Fitting a minibinder to the strand edge of a DUF4376 protein

An exposed beta strand poses a double chemical problem. Its backbone amides and carbonyls need hydrogen-bond partners to replace water, while its side chains, here a mixture of charged, polar and aromatic groups, need neighbors of suitable shape and polarity. The target is a DUF4376 domain-containing protein from Pseudomonadota, possibly a single domain of it, and the binder has 93 residues.

Target sequence: MGYEIHITRKTEWFDEDGPEISLEGWKAYIASDPEMRLDGYAEATMENGDVFRTEHDGIAVWTAYSGHGVDGNMAWLYPGSGGIVAKNPDREILAKMFEIAQALGARVVGDEGEEYGEDGEMAEAAEAVEEAASPGMKQAKRPWWKIF

Starting binder: MITLEEIIEFVREAVESEEFKTFIERRLKGSSEEDKELYREALLKAKEEFVEFTEDFYENENYEPSIDIALDNKGELRITIKLKKRRLIFILR

Structure prediction before any mutation:
């Protein structure tokens, strides 16, 4: 089970109502950012040659991500819940998401509502950092492209 | 609203299809029935995990999904789950 981080204009990312980031607005942002590539799909080739592919007009990749292309890994960003979503982003991707959010008049929040700032740091955790060790987000599952 | 469970059920339907059975018999010709079943189960598990990875792509659409399963004359099996604005595609060789 993965953890999602949302670029959202809504008060709560899961609200049914509220200001959305349209597909057109997302595509316009991507066109303005030379580091972004609008693919419209995500795809992996398994070791046995099988191909698993998903298509959606708004699936994009941040190509300047340091892990870009390593073992098929990419920084995928895609529409969801009226905003833009990334699954299990690291701090580097979170920092990029904040940059995007600033350009789109949005905020970066996790599934639990925690907000992230300029360096990919959780704003709430920054206030409590000296009092408690910050647990990293835990990923229980291997990346899907390494199943075979 | 499409659920993850509904999409997984389409994947299960695909691995029970006559097209998939024909594909397995060609690709694993000469293998035991036990080995063919192990391959089927491994593919099912991998497809379910891929569907789970892409979960957020599917949950916010309200429409009736469909599936297309095609085995071509070169032995390539293509499984396409069609959603309103999205497709999930498995290509097996």
């Amino acid at each position: 089970m993965g953890y999602e981080i949302h670029i959202t204009r809504k008060t709560e990312w899961f609200d049914e109502d509220g200001p959305e980031i349209s597909l057109e607005g997302w595509k316009a942002y991507i066109a303005s950012d030379p580091e972004m590539r609008l693919d419209g799909y995500a795809e992996a080739t398994m070791e046995n040659g099988d191909v698993f592919r998903t298509e959606h007009d708004g699936i994009a990749v941040w190509t300047a991500y340091s892990g870009h292309g390593v073992d098929g890994n990419m920084a995928w960003l895609y529409p969801g819940s009226g905003g833009i979503v990334a699954k299990n982003p690291d701090r580097e991707i979170l920092a990029k998401m904040f940059e995007i959010a600033q350009a789109l008049g949005a905020r970066v929040v996790g599934d639990e509502g925690e907000e992230y700032g300029e360096d990919g740091e959780m704003a709430e955790a920054a206030e409590a950092v000296e009092e408690a060790a910050s647990p990293g987000m835990k990923q229980a599952k291997r990346p899907w492209w390494k199943i075979f | 609203m499409i659920t993850l469970e509904e999409i997984i059920e389409f994947v299960r339907e695909a691995v029970e299809s006559e097209e998939f059975k024909t594909f397995i018999e060609r690709r694993l010709k000469g293998s035991s029935e036990e080995d063919k079943e192990l391959y089927r189960e491994a593919l099912l598990k991998a497809k379910e995990e891929f569907v789970e990875f892409t979960e957020d792509f599917y949950e916010n659409e309200n429409y009736e999904p469909s599936i297309d399963i095609a085995l071509d004359n070169k032995g390539e099996l293509r499984i396409t789950i069609k959603l309103k604005k999205r497709r999930l595609i498995f290509i097996l060789r």

All the structures and binding effects described here are computed, and none has been measured.

In the starting model, the binder's third strand pairs with the target's edge: binder Arg87, Ile89 and Ile91 make backbone hydrogen bonds to target Glu55, Arg53 and Val51, respectively. The binder's third helix lies over target Phe52 and Thr54, and the loop after it reaches target Ile59 and Tyr78. Each mutant is made from the best design so far and compared with it. Swaps come in pairs, so an outcome belongs to the pair.

The first mutant, F57M with Y58D in the loop after helix 3, scores far above the starting design. Binder Met57 rests on target Thr54, Ile59 and Tyr78, just as the phenylalanine did. Binder Tyr58 had a hydrogen bond to target Thr54, whereas Asp58 has no lasting contact, and binder Glu55 now touches target Met1. A flexible methionine may fit this patch more easily than a rigid ring, but the contacts do not explain so large a gain. Both swaps are carried forward.

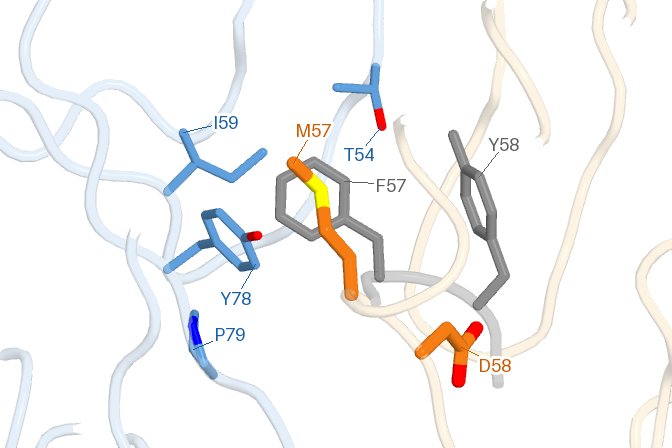
F57M and Y58D beside target Thr54, Ile59, Tyr78 and Pro79, with old side chains gray, new ones orange and target residues blue. The close-ups each come from a single predicted structure, whose polar contacts are dashed; only those that persist from model to model count as bonds in the text.

K85N with R86L, in the loop before strand 3, is predicted to be very harmful. Binder Lys85 only grazed the target, while binder Arg86 lay against target His56. The mutant has no reliable docking pose, so its new contacts cannot be read. Leucine may be a poor substitute for a long, charged side chain next to this polar loop.

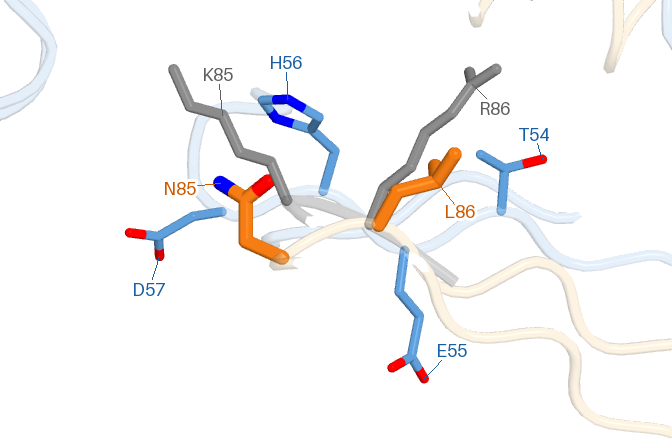
R86L and K85N near target Thr54, Glu55, His56 and Asp57.

Pairing R86D with L88M also gives a design far inferior by the score. Binder Arg86 covered target His56 and binder Leu88, on strand 3, covered target Thr54; afterward the binder cannot be placed with confidence. Aspartate shortens the side chain and reverses its charge near target Glu55 and Asp57, which could be repulsive.

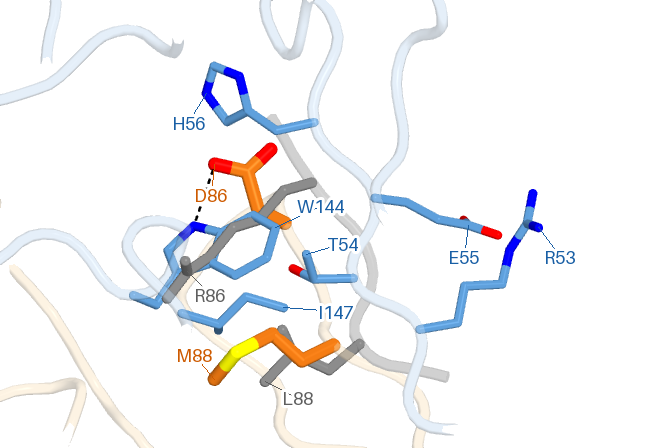
L88M and R86D near target Arg53, Thr54, Glu55 and His56.

The mutant carrying F53L in helix 3 and R93K at the C terminus falls far below the best design so far in score. Binder Phe53 lay against target Lys87 and Trp144, and binder Arg93 hydrogen-bonded to target Gly49 and Asp50. No dependable pose remains. Lysine keeps the charge of arginine but lacks its broad array of hydrogen-bond donors, a possible cause that this pair cannot isolate.

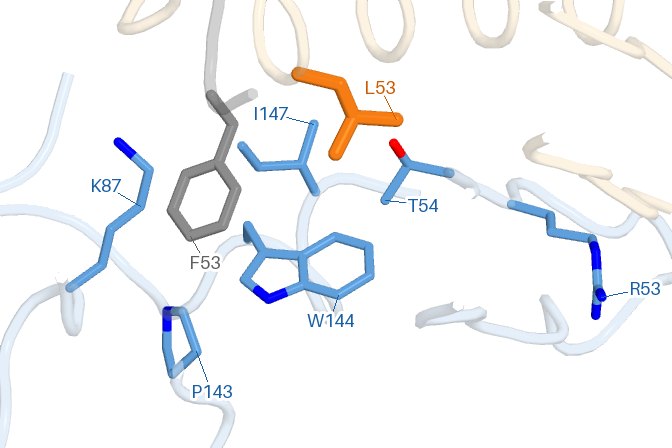
F53L, overlaid on the earlier pose, near target Thr54, Lys87 and Trp144.

M57L with I91V is predicted to do great harm. Binder Met57 sat on target Thr54, Ile59 and Tyr78, and binder Ile91 both paired with and leaned on target Val51. The mutant's placement is uncertain. Both swaps preserve hydrophobic character, so shape may be what matters: leucine is branched where methionine is linear, and valine is a carbon smaller than isoleucine.

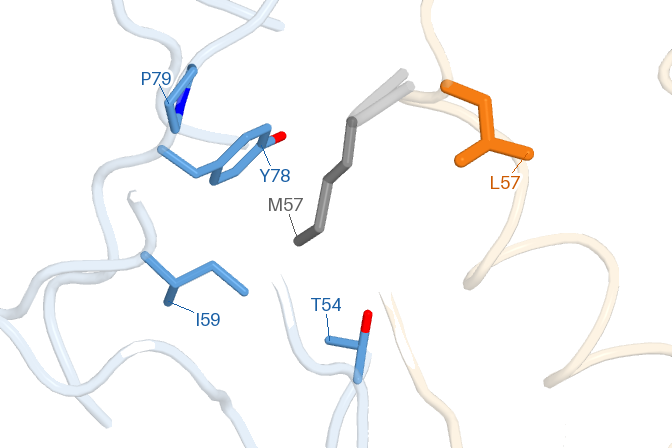
M57L, overlaid on the earlier pose, beside target Thr54, Ile59 and Tyr78.

The loop swaps D56E and E59Q score far below the best design so far. Binder Asp56 had a salt bridge to target Lys87 but sat close to the like charge of target Glu4. The longer Glu56 reaches target Val85 and hydrogen-bonds to target Ser81, yet loses the bridge and stays near Glu4, plausibly keeping the repulsion without its compensation. Binder residue 59 has no steady contact in either form. Binder Phe50 also leaves target Trp144, and binder Glu55 leaves target Met1.

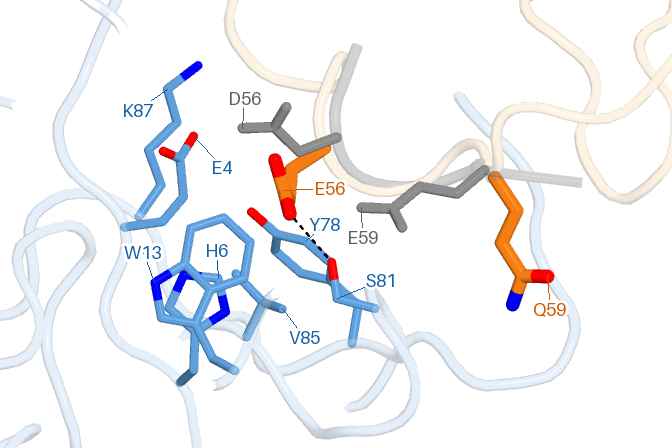
D56E and E59Q with target Glu4, Ser81, Val85 and Lys87.

By the score, L43A with R93N is greatly inferior. Binder Leu43, in helix 3, only brushed target Asp50 and Phe52, while binder Arg93 bonded to target Gly49 and Asp50. The mutant finds no convincing pose. Alanine could loosen the helix's packing, and asparagine removes both reach and positive charge beside an acidic residue.

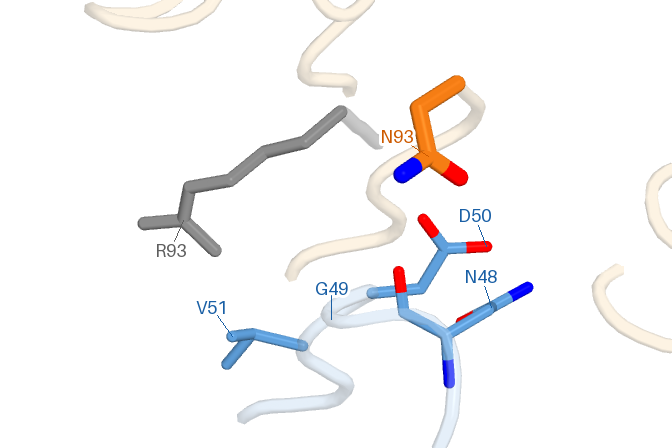
R93N, overlaid on the earlier pose, near target Asn48, Gly49 and Asp50.

F50W together with R93I is predicted to be strongly harmful. Binder Phe50 projects from helix 3 onto target Phe52, Arg53, Thr54, Trp144 and Phe148, and no trustworthy pose survives the swaps. An indole may be too large for that space, while isoleucine cannot offer the side-chain hydrogen bond that binder Arg93 gave to target Gly49.

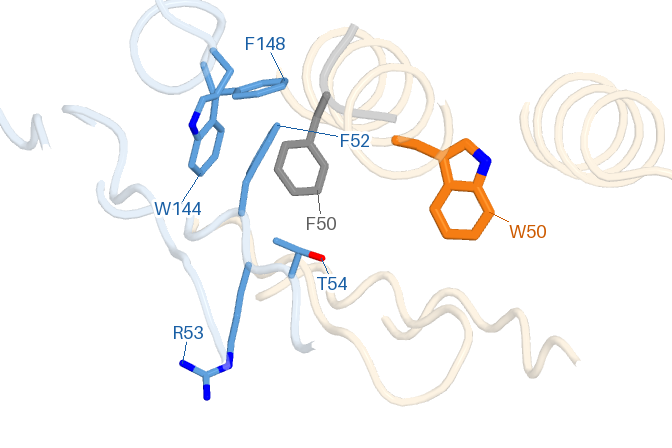
F50W, overlaid on the earlier pose, among target Phe52, Thr54, Trp144 and Phe148.

Next, F50Y with L92H scores far lower than the best design so far. Again the binding arrangement is unresolved. Tyrosine adds a hydroxyl that may be costly to bury where binder Phe50 met the target's aromatic rings, and histidine puts a polar ring where binder Leu92, on strand 3, rested on target Asp50.

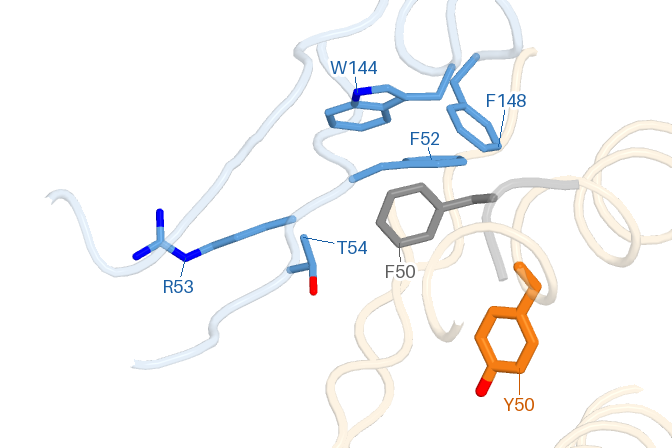
F50Y, overlaid on the earlier pose, among target Phe52, Thr54, Trp144 and Phe148.

The combination of E49K and M57S is far inferior by the score. Binder Glu49, in helix 3, scarcely reached target Ile147 and Phe148, whereas binder Met57 covered target Ile59 and Tyr78. The mutant yields no clear pose. Serine is probably too short and polar to cover that patch, although the charge reversal may contribute.

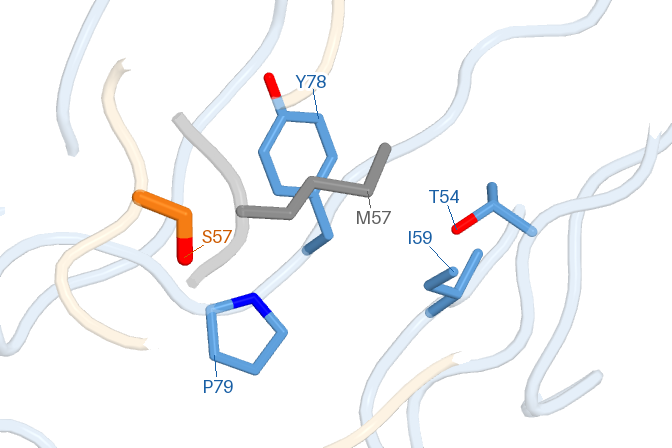
M57S, overlaid on the earlier pose, beside target Thr54, Ile59 and Tyr78.

K47M with D56H is predicted to be helpful. In helix 3, binder Met47 lies on target Phe52 as the lysine did, now without a charge. Binder His56 gives up the aspartate's salt bridge to target Lys87 and settles against target Glu4 and Trp13, ending the close approach of like charges. Either change could account for the gain. Binder Arg87 adds a backbone hydrogen bond to target Thr54, while binder Phe53 loses its own to target Lys87 and binder Glu55 leaves target Met1. This mutant becomes the best design so far.

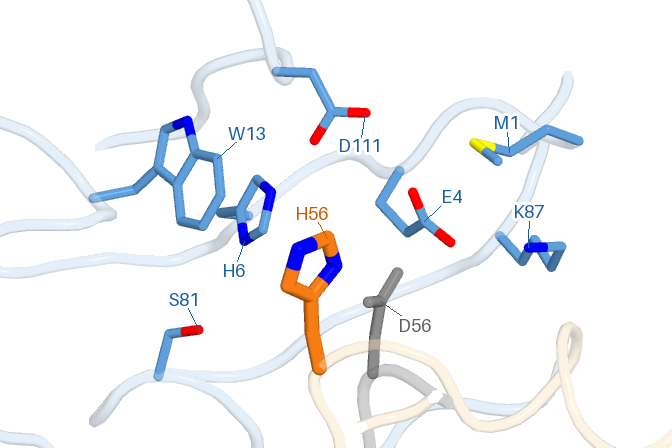
D56H with target Glu4, Trp13 and Lys87.

E55N with I91Y is predicted to be harmless, scoring about level with the best design so far. Binder Asn55 removes a negative charge near target Glu4 but makes no steady contact. Binder Tyr91 keeps the isoleucine's backbone pairing and packing with target Val51, so this position appears to have room for a ring. Neither swap is kept.

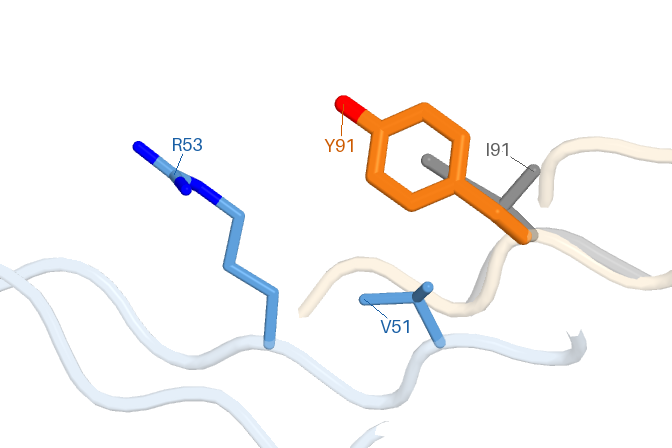
I91Y beside target Val51 and Arg53.

The mutant with R27K and F90D scores below the best design so far. Binder Arg27, in helix 2, formed a salt bridge with target Asp50, which the lysine hardly reaches. Binder Phe90 lay on target Phe52, and the aspartate makes no stable contact, as might be expected of a carboxylate offered to an aromatic face. The binder shifts, bringing its Tyr39 to target Asp50 and its Phe53 to target Tyr78, but drawing its Arg86 off target His56.

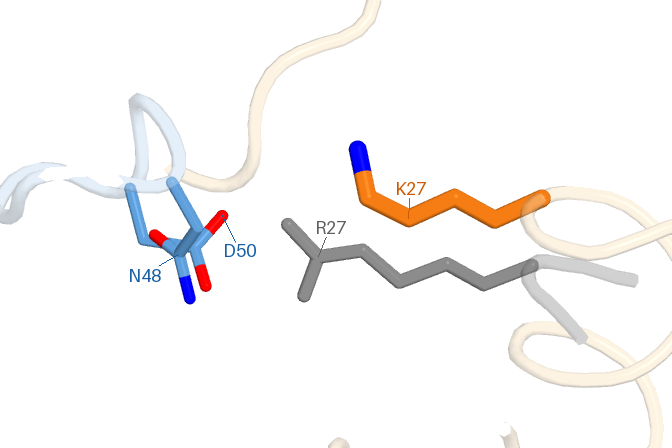
R27K near target Asn48 and Asp50.

For L43F with F50G, the predicted harm is large. By now binder Leu43 rests on target Phe52, and binder Phe50 covers target Phe52, Arg53 and Thr54. The mutant has no credible pose. Glycine would leave a hollow and may weaken the helix, and a new ring at binder position 43 evidently does not make up for it.

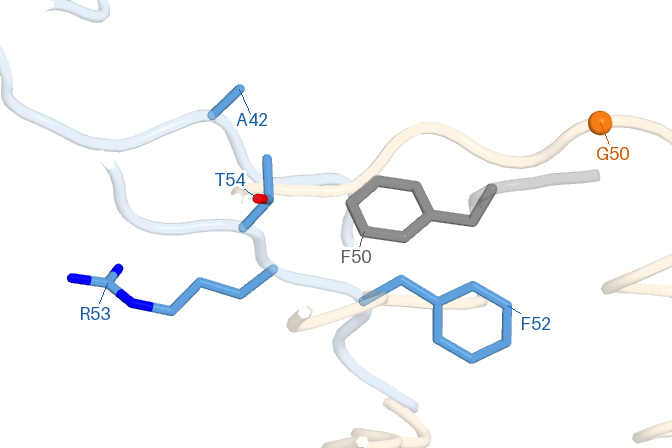
F50G, overlaid on the earlier pose, near target Phe52, Arg53 and Thr54.

E52V with K85R is inferior by the score. Binder Glu52, in helix 3, made a backbone hydrogen bond with target Lys87, which the valine only grazes. Binder Arg85 remains as peripheral as the lysine, near target Glu55, His56 and Asp57. Valine is a poorer helix former than glutamate and may disturb the local backbone.

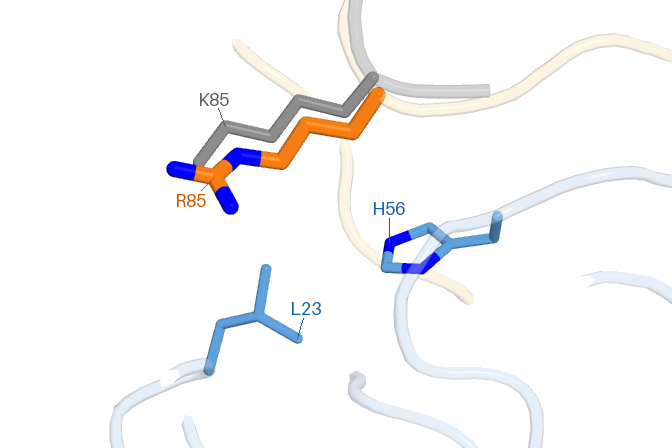
K85R with target Leu23 and His56.

M57H with L92K scores far beneath the best design so far. Binder His57 loses the methionine's hold on target Ile59 and Tyr78, and binder Lys92 loses the leucine's contact with target Asp50, despite its complementary charge. The pose moves: binder Tyr39 gains a hydrogen bond to target Asp50, but binder Thr54, Arg87 and Leu88 all lose contacts with target Thr54. Nonpolar packing at one or both swapped positions probably helps hold the binder in place.

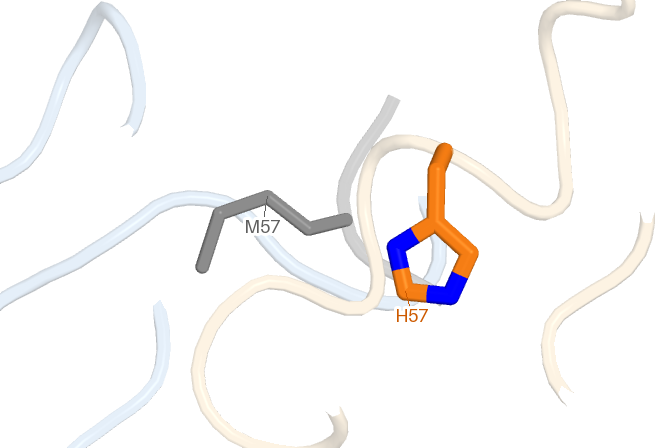
M57H, with the earlier binder overlaid on the new pose and no target residue near enough to draw.

F53G with K85N is predicted to be helpful, and both swaps are kept. Binder Phe53 had lain against target Trp76 and Lys87, whereas the glycine only skims target Lys87 and Phe148, and binder Asn85 stays at the rim. Binder Phe50 now reaches target Trp145, and binder Glu55 no longer sits close to target Glu4. Removing the ring may let the neighboring surfaces settle together in a way that leucine, tried with R93K, could not. The presence of K85N here also suggests that R86L caused the earlier loss, although the backgrounds differ.

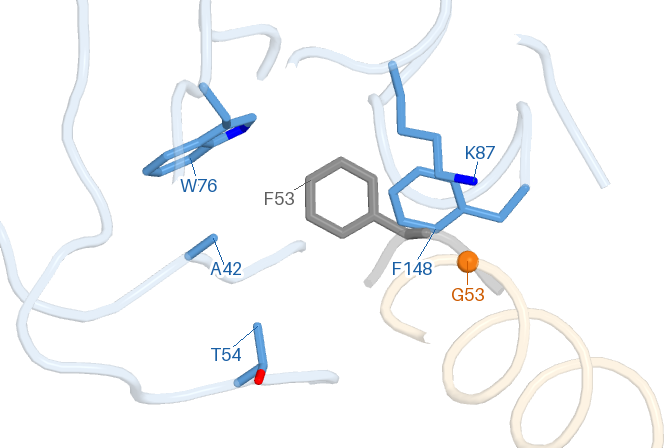
F53G near target Trp76, Lys87 and Phe148.

This last mutant is the best overall and scores far above the start, with a confidently predicted interface. It carries K47M, F53G, D56H, F57M, Y58D and K85N.

Final binder: MITLEEIIEFVREAVESEEFKTFIERRLKGSSEEDKELYREALLKAMEEFVEGTEHMDENENYEPSIDIALDNKGELRITIKLKNRRLIFILR

In its model, binder His56 hydrogen-bonds to target Glu4, and binder Arg87 forms a salt bridge with target Glu55. Binder Asp58, at first without a partner, now lies on target Pro79 and Gly80 and hydrogen-bonds to the backbone of target Pro79 and Ser81.

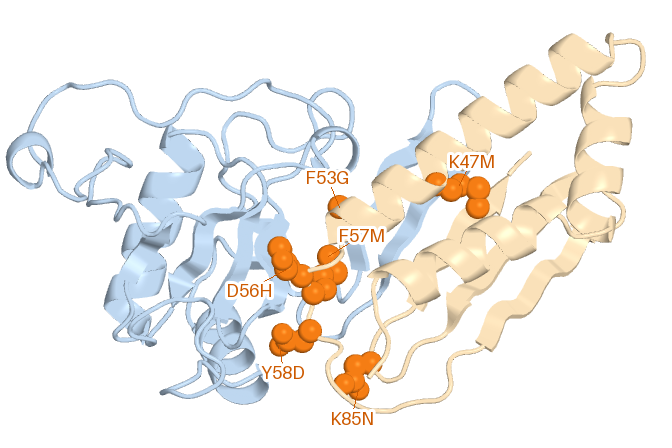
The final complex, with the target pale blue, the binder pale orange and side chains that differ from the start shown as orange spheres.

For this target, the predictions favor a binder strand that pairs with target Val51, Arg53 and Glu55 through binder positions 91, 89 and 87, with isoleucine or tyrosine at 91. They favor nonpolar cover for target Phe52 and Thr54, supplied by binder Leu43, Ala46, Met47, Leu88, Phe90 and especially Phe50, where larger, more polar and smaller replacements all accompany large losses. In the binder's loop they favor methionine at 57, against target Ile59 and Tyr78, and histidine over an acid at 56, beside target Glu4. Binder position 53 needs no side chain in the final setting. The predictions also favor keeping binder Arg86 by target His56 and binder Arg93 by target Gly49 and Asp50, and avoiding polar side chains at binder positions 57, 90 and 92. Because every swap has a partner, these preferences remain inferences, best supported where several mutants agree.